Designing a minibinder against a flavodoxin family protein

The target, a flavodoxin family protein from Pseudomonadota: MKENESFLFLLGSARRNGNTEQLARIAAAALPETAMQDWLHLHDYPLPPFVDQRHEPGSVYEAPTGHEARLLERTLAASHLVFAMPLYWYSLPADAKRYLDYWSAWLRVPGVEFKRRMAGKSMSVVTTVSDGDRRAAAPLIDSLRLTADYMSMQFHGAVIAGGNRPGEALAERTAVDELSALLSTRVEA

The starting design, a minibinder of 65 residues: MSKKEERRRKAEEELEKIMKAYESGKLKFEDFLKSAFAVLSEYGDDADDVVMKYLRKALKIRKKR

The two are predicted to dock like this:
């Protein structure tokens, strides 16, 4: 039984209204009206450079505050995470990678129970490539798939669209249809 | 009315004009999308929910055609 589906759209572009955002929004418009949608531009939530405390003697992982707390809360609240990521040098944009680096801290903050609370959530990816070379997106997609596997999330797949300019991806009806189908995939109980 | 609510209302007014042009056949779907995303760029997060409302309406119309 589906009750309160909640989608977090993680927008990794350095600019607003890029191709991945537009594709995600068109696909999200096809979701049931009961599905809650949270649209999060990572660029608006700057985080300090990540500091790895795992091997520091006496270190304590303090509860997140500010932008970090807002990112954590919105991450945990969703049942589905959608990574709408342009391809920057065959990988995640820097803001998105830093967001993922902070998952390492969230695993260790007392009381958060990050791994347990992420388990069972879905992960979907939308990205774009130039010149139709879909192999260029493999490193980004594989990094996210491995991340989902480690976190016991359900990796539902990735959609790869073409387009170098704003709006070009809108002509790709197949990419929109694929993403809509991907977002409609139910998580397993 | 807060500034956020005022900007949301203005965005909705612009979207309604664009929707009427689309409903009447004066705009193609692709041009509707471009115009709707332009509203999103102008008003930012304040217009987020209204832009999504109108995208949903346009998709329903497109399916019928």
């Amino acid at each position: 039984m589906k009750e309160n589906e909640s989608f977090l759209f993680l927008l990794g572009s350095a600019r607003r209204n890029g191709n991945t955002e537009q594709l995600a929004r068109i696909a999200a418009a096809a979701l049931p009206e009961t599905a809650m949608q949270d649209w999060l531009h990572l660029h608006d939530y700057p985080l300090p450079p990540f500091v790895d405390q795992r091997h520091e003697p006496g270190s304590v992982y303090e509860a997140p505050t500010g932008h970090e707390a807002r990112l954590l809360e919105r991450t945990l609240a969703a049942s589905h995470l959608v990574f709408a990521m342009p391809l920057y040098w065959y990988s995640l944009p820097a803001d998105a990678k830093r967001y993922l680096d902070y998952w390492s801290a969230w695993l260790r903050v007392p009381g958060v129970e990050f791994k347990r609370r992420m388990a069972g959530k879905s992960m979907s990816v939308v990205t774009t490539v130039s010149d139709g070379d879909r192999r260029a997106a493999a490193p980004l997609i594989d990094s996210l798939r491995l991340t989902a596997d480690y976190m016991s999330m359900q990796f539902h797949g990735a959609v790869i669209a073409g387009g170098n300019r704003p709006g070009e991806a809108l002509a790709e009806r197949t990419a929109v249809d694929e993403l809509s189908a991907l977002l409609s995939t139910r998580v397993e109980a | 009315m807060s500034k956020k609510e005022e900007r949301r209302r203005k965005a909705e007014e612009e979207l309604e004009k664009i929707m009427k042009a689309y409903e009447s056949g004066k705009l193609k779907f692709e041009d509707f999308l471009k115009s709707a995303f332009a509203v999103l760029s102008e008003y930012g997060d304040d217009a987020d929910d209204v832009v999504m409302k109108y995208l949903r309406k346009a998709l329903k119309i497109r399916k019928k055609r």

The site centred on the target helix bearing Q22, R25, I26 and A29. Loop residues R16, N17 and E33 flanked it, and the target's L170 and R173 lay nearby in another helical stretch. The binder faced this surface with its second and third helices. Every structure and change in binding described here was computed, and none was measured. Each candidate was compared with its parent, the best design up to that point.

The first candidate changed F to H at position 37. In the binder's second helix, F37 had rested against the target's Q22, R25 and I26, with a backbone hydrogen bond to N17. Predicted affinity was far lower, and no reliable complex emerged. A smaller, polar ring probably suited this greasy patch poorly.

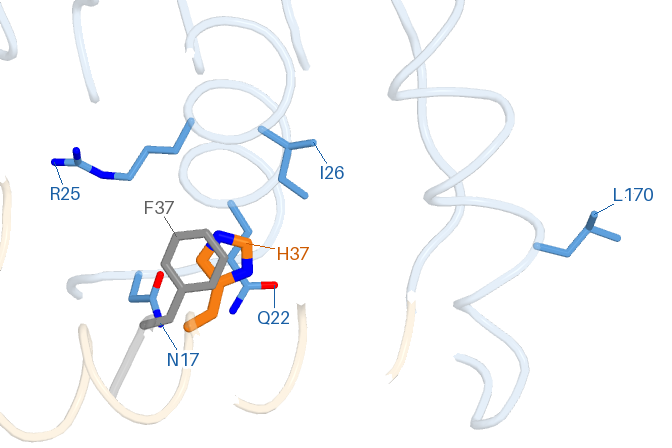
F to H at position 37, with the old side chain gray, the new one orange and target residues, including Q22, R25 and I26, blue. Dashes in these pictures mark polar contacts in a single prediction; the description keeps to bonds found in a majority of the models.

Next came R to L at position 56, in the third helix. The binder's R56 had hydrogen bonded to the backbone of target A29 and L31 and lain against E33. Predicted affinity was much lower, with no dependable placement of the binder. Leucine lacks arginine's reach and hydrogen bond donors, which may explain the loss.

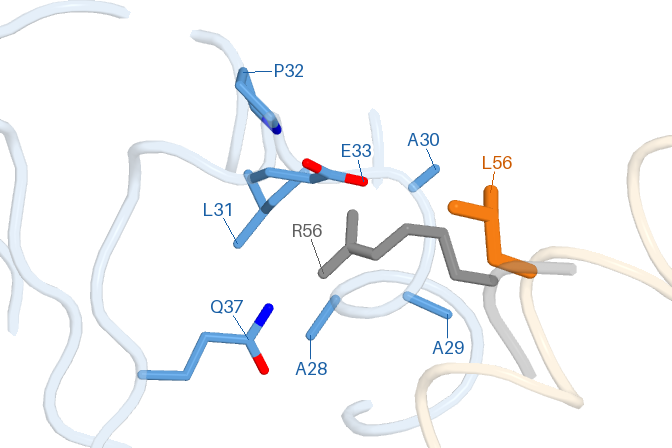
R to L at position 56, near target A29, L31 and E33.

The same arginine was edited again, R to V at position 56. This gave lower predicted affinity. Valine met only target A29, apparently too short and nonpolar to engage the loop beyond.

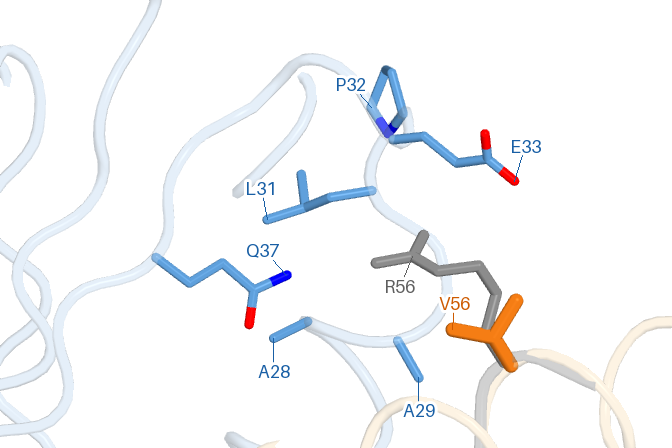
R to V at position 56, beside target A29 and E33.

S to D at position 41 replaced a second-helix serine that hydrogen bonded to target N17. Predicted affinity was essentially unchanged. Aspartate only grazed N17, suggesting that the bond was dispensable when the replacement stayed small and polar.

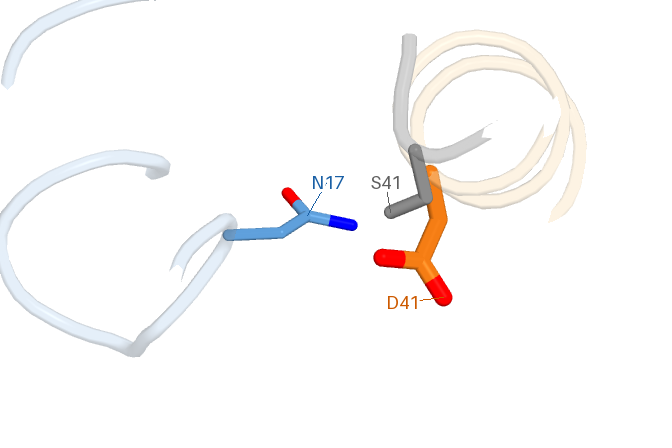
S to D at position 41, with target N17.

F to L at position 37 exchanged the ring lying on target Q22, R25 and I26 for a branched chain. The result was lower predicted affinity. Leucine kept those partners and the backbone bond to N17, so the contacts alone did not explain it. A broad ring may cover the surface better.

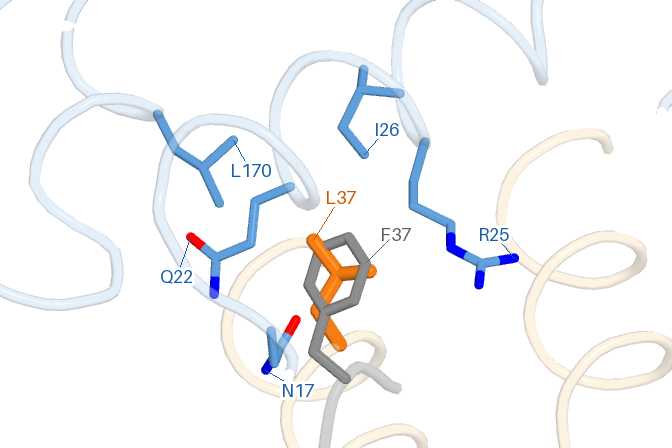
F to L at position 37, facing target Q22, R25 and I26.

In the third helix, L to F at position 55 enlarged a side chain that leaned on target R25. Predicted affinity came out lower. The ring met target I26 instead, and was perhaps too bulky for the leucine's place.

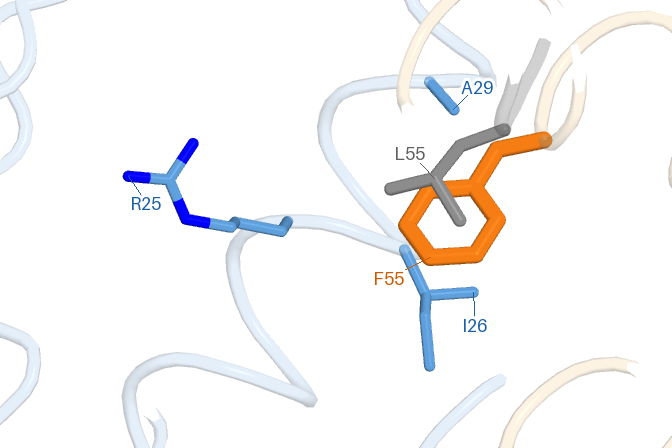
L to F at position 55, near target R25 and I26.

L to F at position 33 altered a second-helix leucine in contact with target I26. This candidate had lower predicted affinity. The phenylalanine kept I26 and also reached target L170, so added contact did not guarantee improvement, and the cause remained unclear.

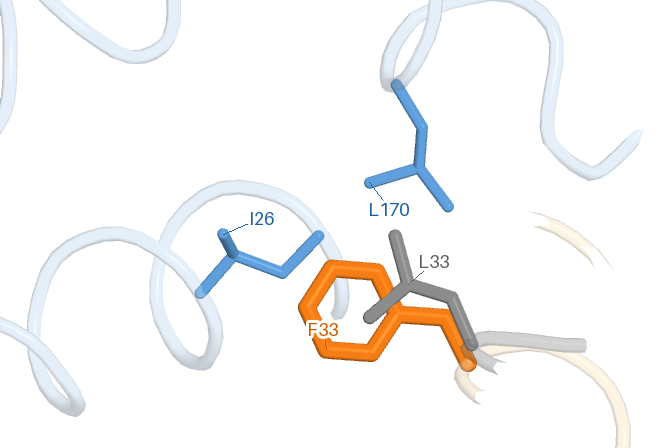
L to F at position 33, with target I26 and L170.

R to Y at position 56 put an aromatic ring in place of the arginine bonded to the target backbone at A29 and L31. Predicted affinity was lower. Tyrosine only skimmed these residues and E33. As with leucine and valine, the missing feature was probably a long, flexible, positively charged side chain.

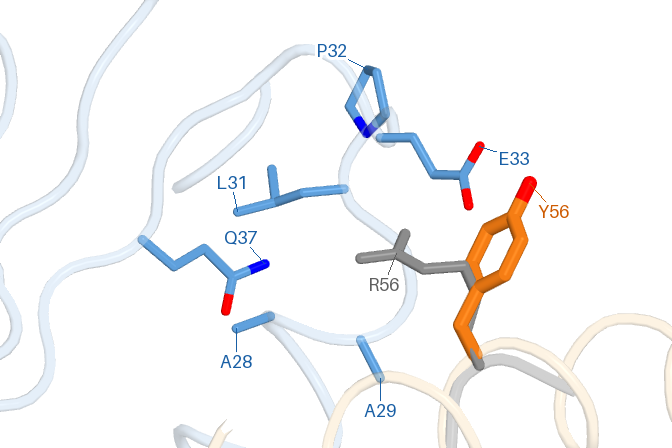
R to Y at position 56, near target A29, L31 and E33.

L to F at position 40 changed a second-helix residue resting on target R25. Predicted affinity was higher, and this candidate became the parent. The ring spanned target R25 and N17, plausibly because a flat aromatic face suits their planar side-chain groups. The binder's F37 also gained contact with N17, and its R56 with A29, while its M52 left target W39.

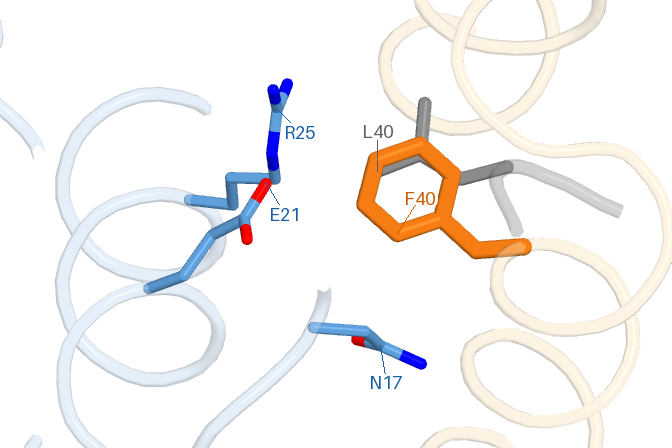
L to F at position 40, among target N17, E21 and R25.

One candidate combined D to L at position 48 with L to Q at position 55. Both old residues lay in the third helix and met target R25, the aspartate through a salt bridge and the leucine through nonpolar contact. Predicted affinity was far lower, and the complex could not be modelled with confidence. Losing both kinds of support around R25 may have been responsible, though neither edit was isolated.

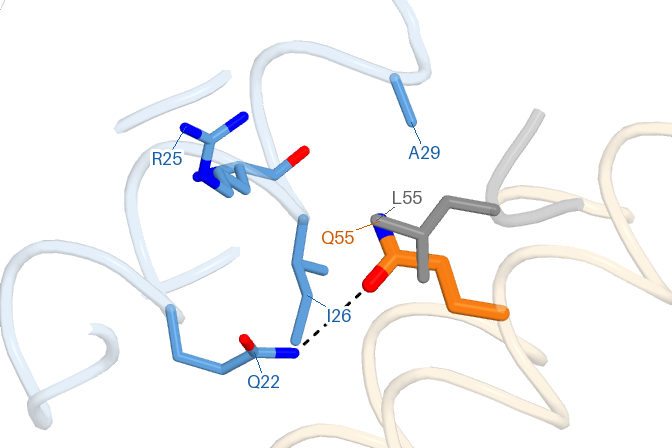
L to Q at position 55, with target R25, I26 and A29.

E to V at position 30 replaced a second-helix glutamate that only brushed target R173. Higher predicted affinity made this the new parent, now carrying F40 and V30. Valine lightly touched target L170 and A171, and the binder's F29 settled onto target V176, although its F37 lost side-chain packing with N17. A small nonpolar residue may have let this end of the helix sit closer.

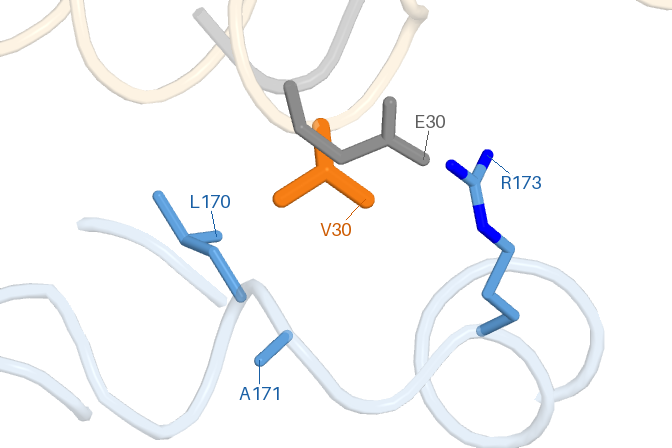
E to V at position 30, near target L170, A171 and R173.

F to T at position 37 followed. In this parent the ring touched target L170 as well as Q22, R25 and I26. Predicted affinity was much lower, and no trustworthy binding arrangement appeared. Threonine was presumably too small and polar to cover the patch.

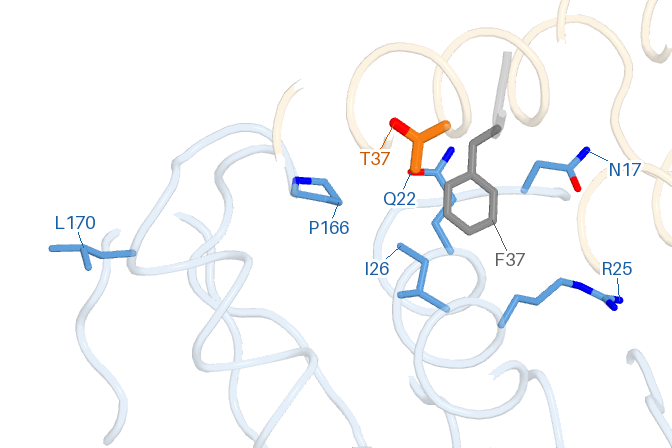
F to T at position 37, among target Q22, R25, I26 and L170.

F to M at position 37 swapped that ring for a flexible nonpolar chain. Again predicted affinity was lower. Methionine retained only target Q22 and I26. The binder's M52 and L55 left R25, with L55 moving to target I26 and A29, and its F29 left V176. Across this position, nonpolar replacements cost less than polar ones, but the phenyl ring seemed to fit best.

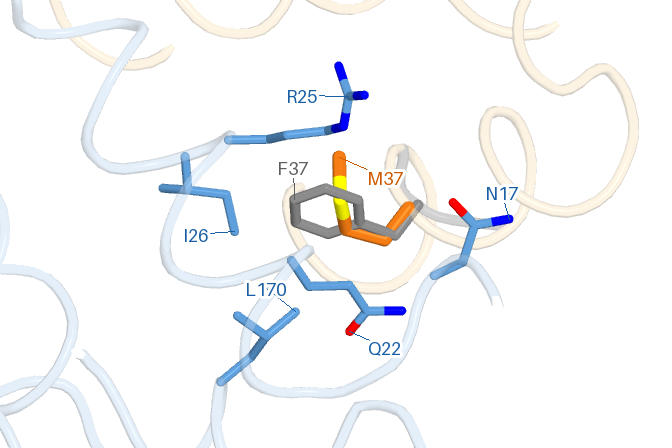
F to M at position 37, with target Q22, R25, I26 and L170.

F to E at position 29 put a charge where a second-helix ring had lain on target V176. The candidate showed lower predicted affinity. Glutamate found no lasting partner, and new contact between the binder's R62 and target R173 evidently did not offset the lost nonpolar packing.

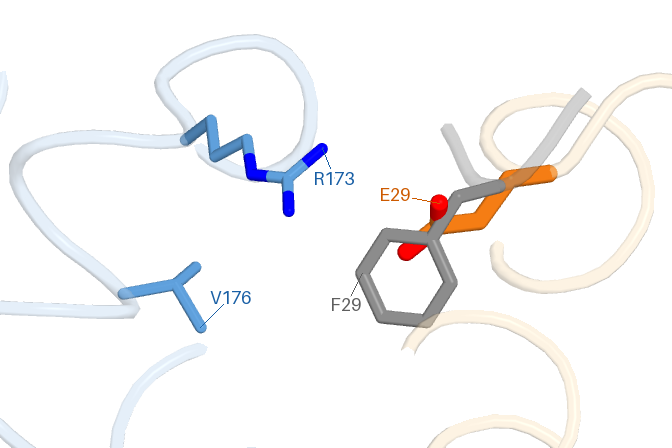
F to E at position 29, near target R173 and V176.

D to E at position 31 came together with D to E at position 48. The binder's D31, in the second helix, had no persistent target contact, and its D48 by now only grazed target R25. Predicted affinity was higher, and both edits passed into the new parent. E31 stayed clear of the target, while E48 lay along R25 and formed a salt bridge with it. The binder's K60 also regained a salt bridge to target E33. The longer reach at position 48 was a plausible cause, but the pair was not separated.

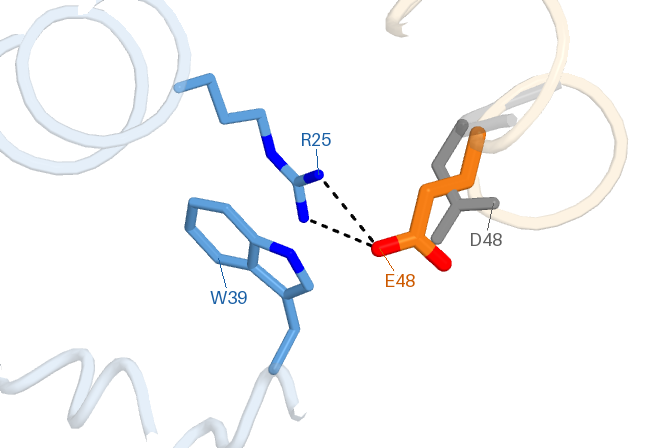
D to E at position 48, with target R25 and W39.

S to L at position 41 replaced the serine hydrogen bonded to target N17. The outcome was far lower predicted affinity. Leucine pressed against N17 without bonding to it. Since aspartate had been tolerated in an earlier parent, nonpolar bulk beside this polar loop was a likelier problem than the missing bond.

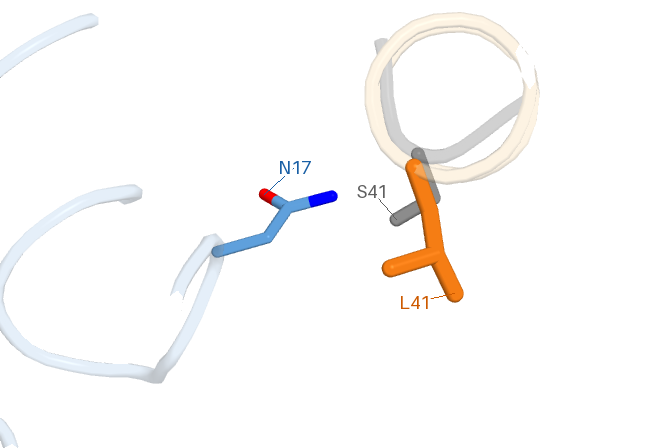
S to L at position 41, beside target N17.

E to A at position 12 was paired with K to V at position 34. The binder's E12, in the first helix, had no stable target contact, and its K34, in the second, just brushed target G167. Predicted affinity was much lower. Neither new residue held a target contact, and so small a change at the interface did not explain the result.

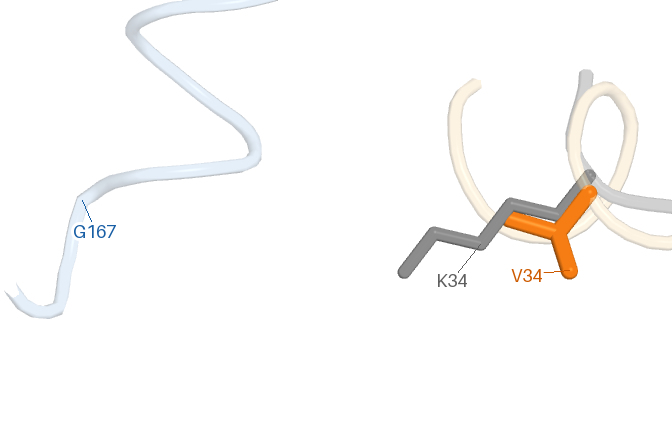
K to V at position 34, near target G167.

The best design overall carried E to V at position 30, D to E at position 31, L to F at position 40 and D to E at position 48. Its predicted affinity was far higher than that of the starting design, and its interface was modelled with confidence.

Its sequence: MSKKEERRRKAEEELEKIMKAYESGKLKFVEFLKSAFAVFSEYGDDAEDVVMKYLRKALKIRKKR

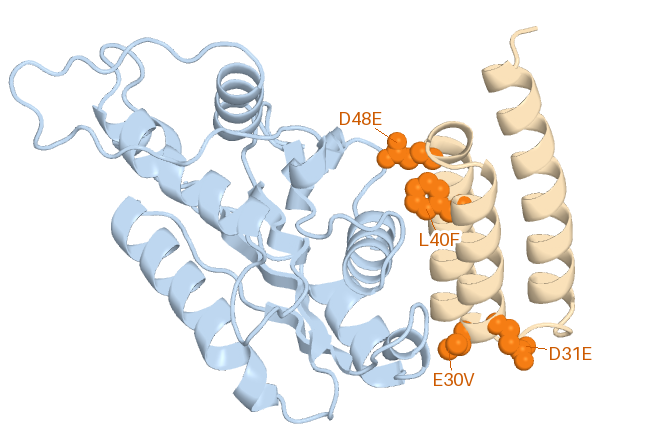
The final complex, with the target pale blue, the binder pale orange and side chains that differ from the start as orange spheres.

The predictions favored a binder that surrounded the target's R25 and covered the nonpolar surface beside it. Binder F37, over target Q22, R25, I26 and L170, outperformed every replacement tried. A second aromatic ring was favored at binder position 40, as was leucine over phenylalanine at 33 and 55. The best design also held R25 with a long acidic side chain at 48 and methionine at 52. Toward target L170, A171 and V176, the predictions favored nonpolar binder residues, valine at 30 and phenylalanine at 29.

At the edges, they favored a small polar residue at binder position 41 and arginine at 56, although in the final model that arginine lay against target A29 and E33 without its original backbone bonds. Binder D45, K60 and R62 formed salt bridges with target R16, E33 and D177, respectively, but were never edited. The changes to avoid, by these predictions, were polar residues at binder position 37, nonpolar bulk at 41, a negative charge at 29, loss of the arginine at 56, and removal of both the acid and the leucine that met target R25.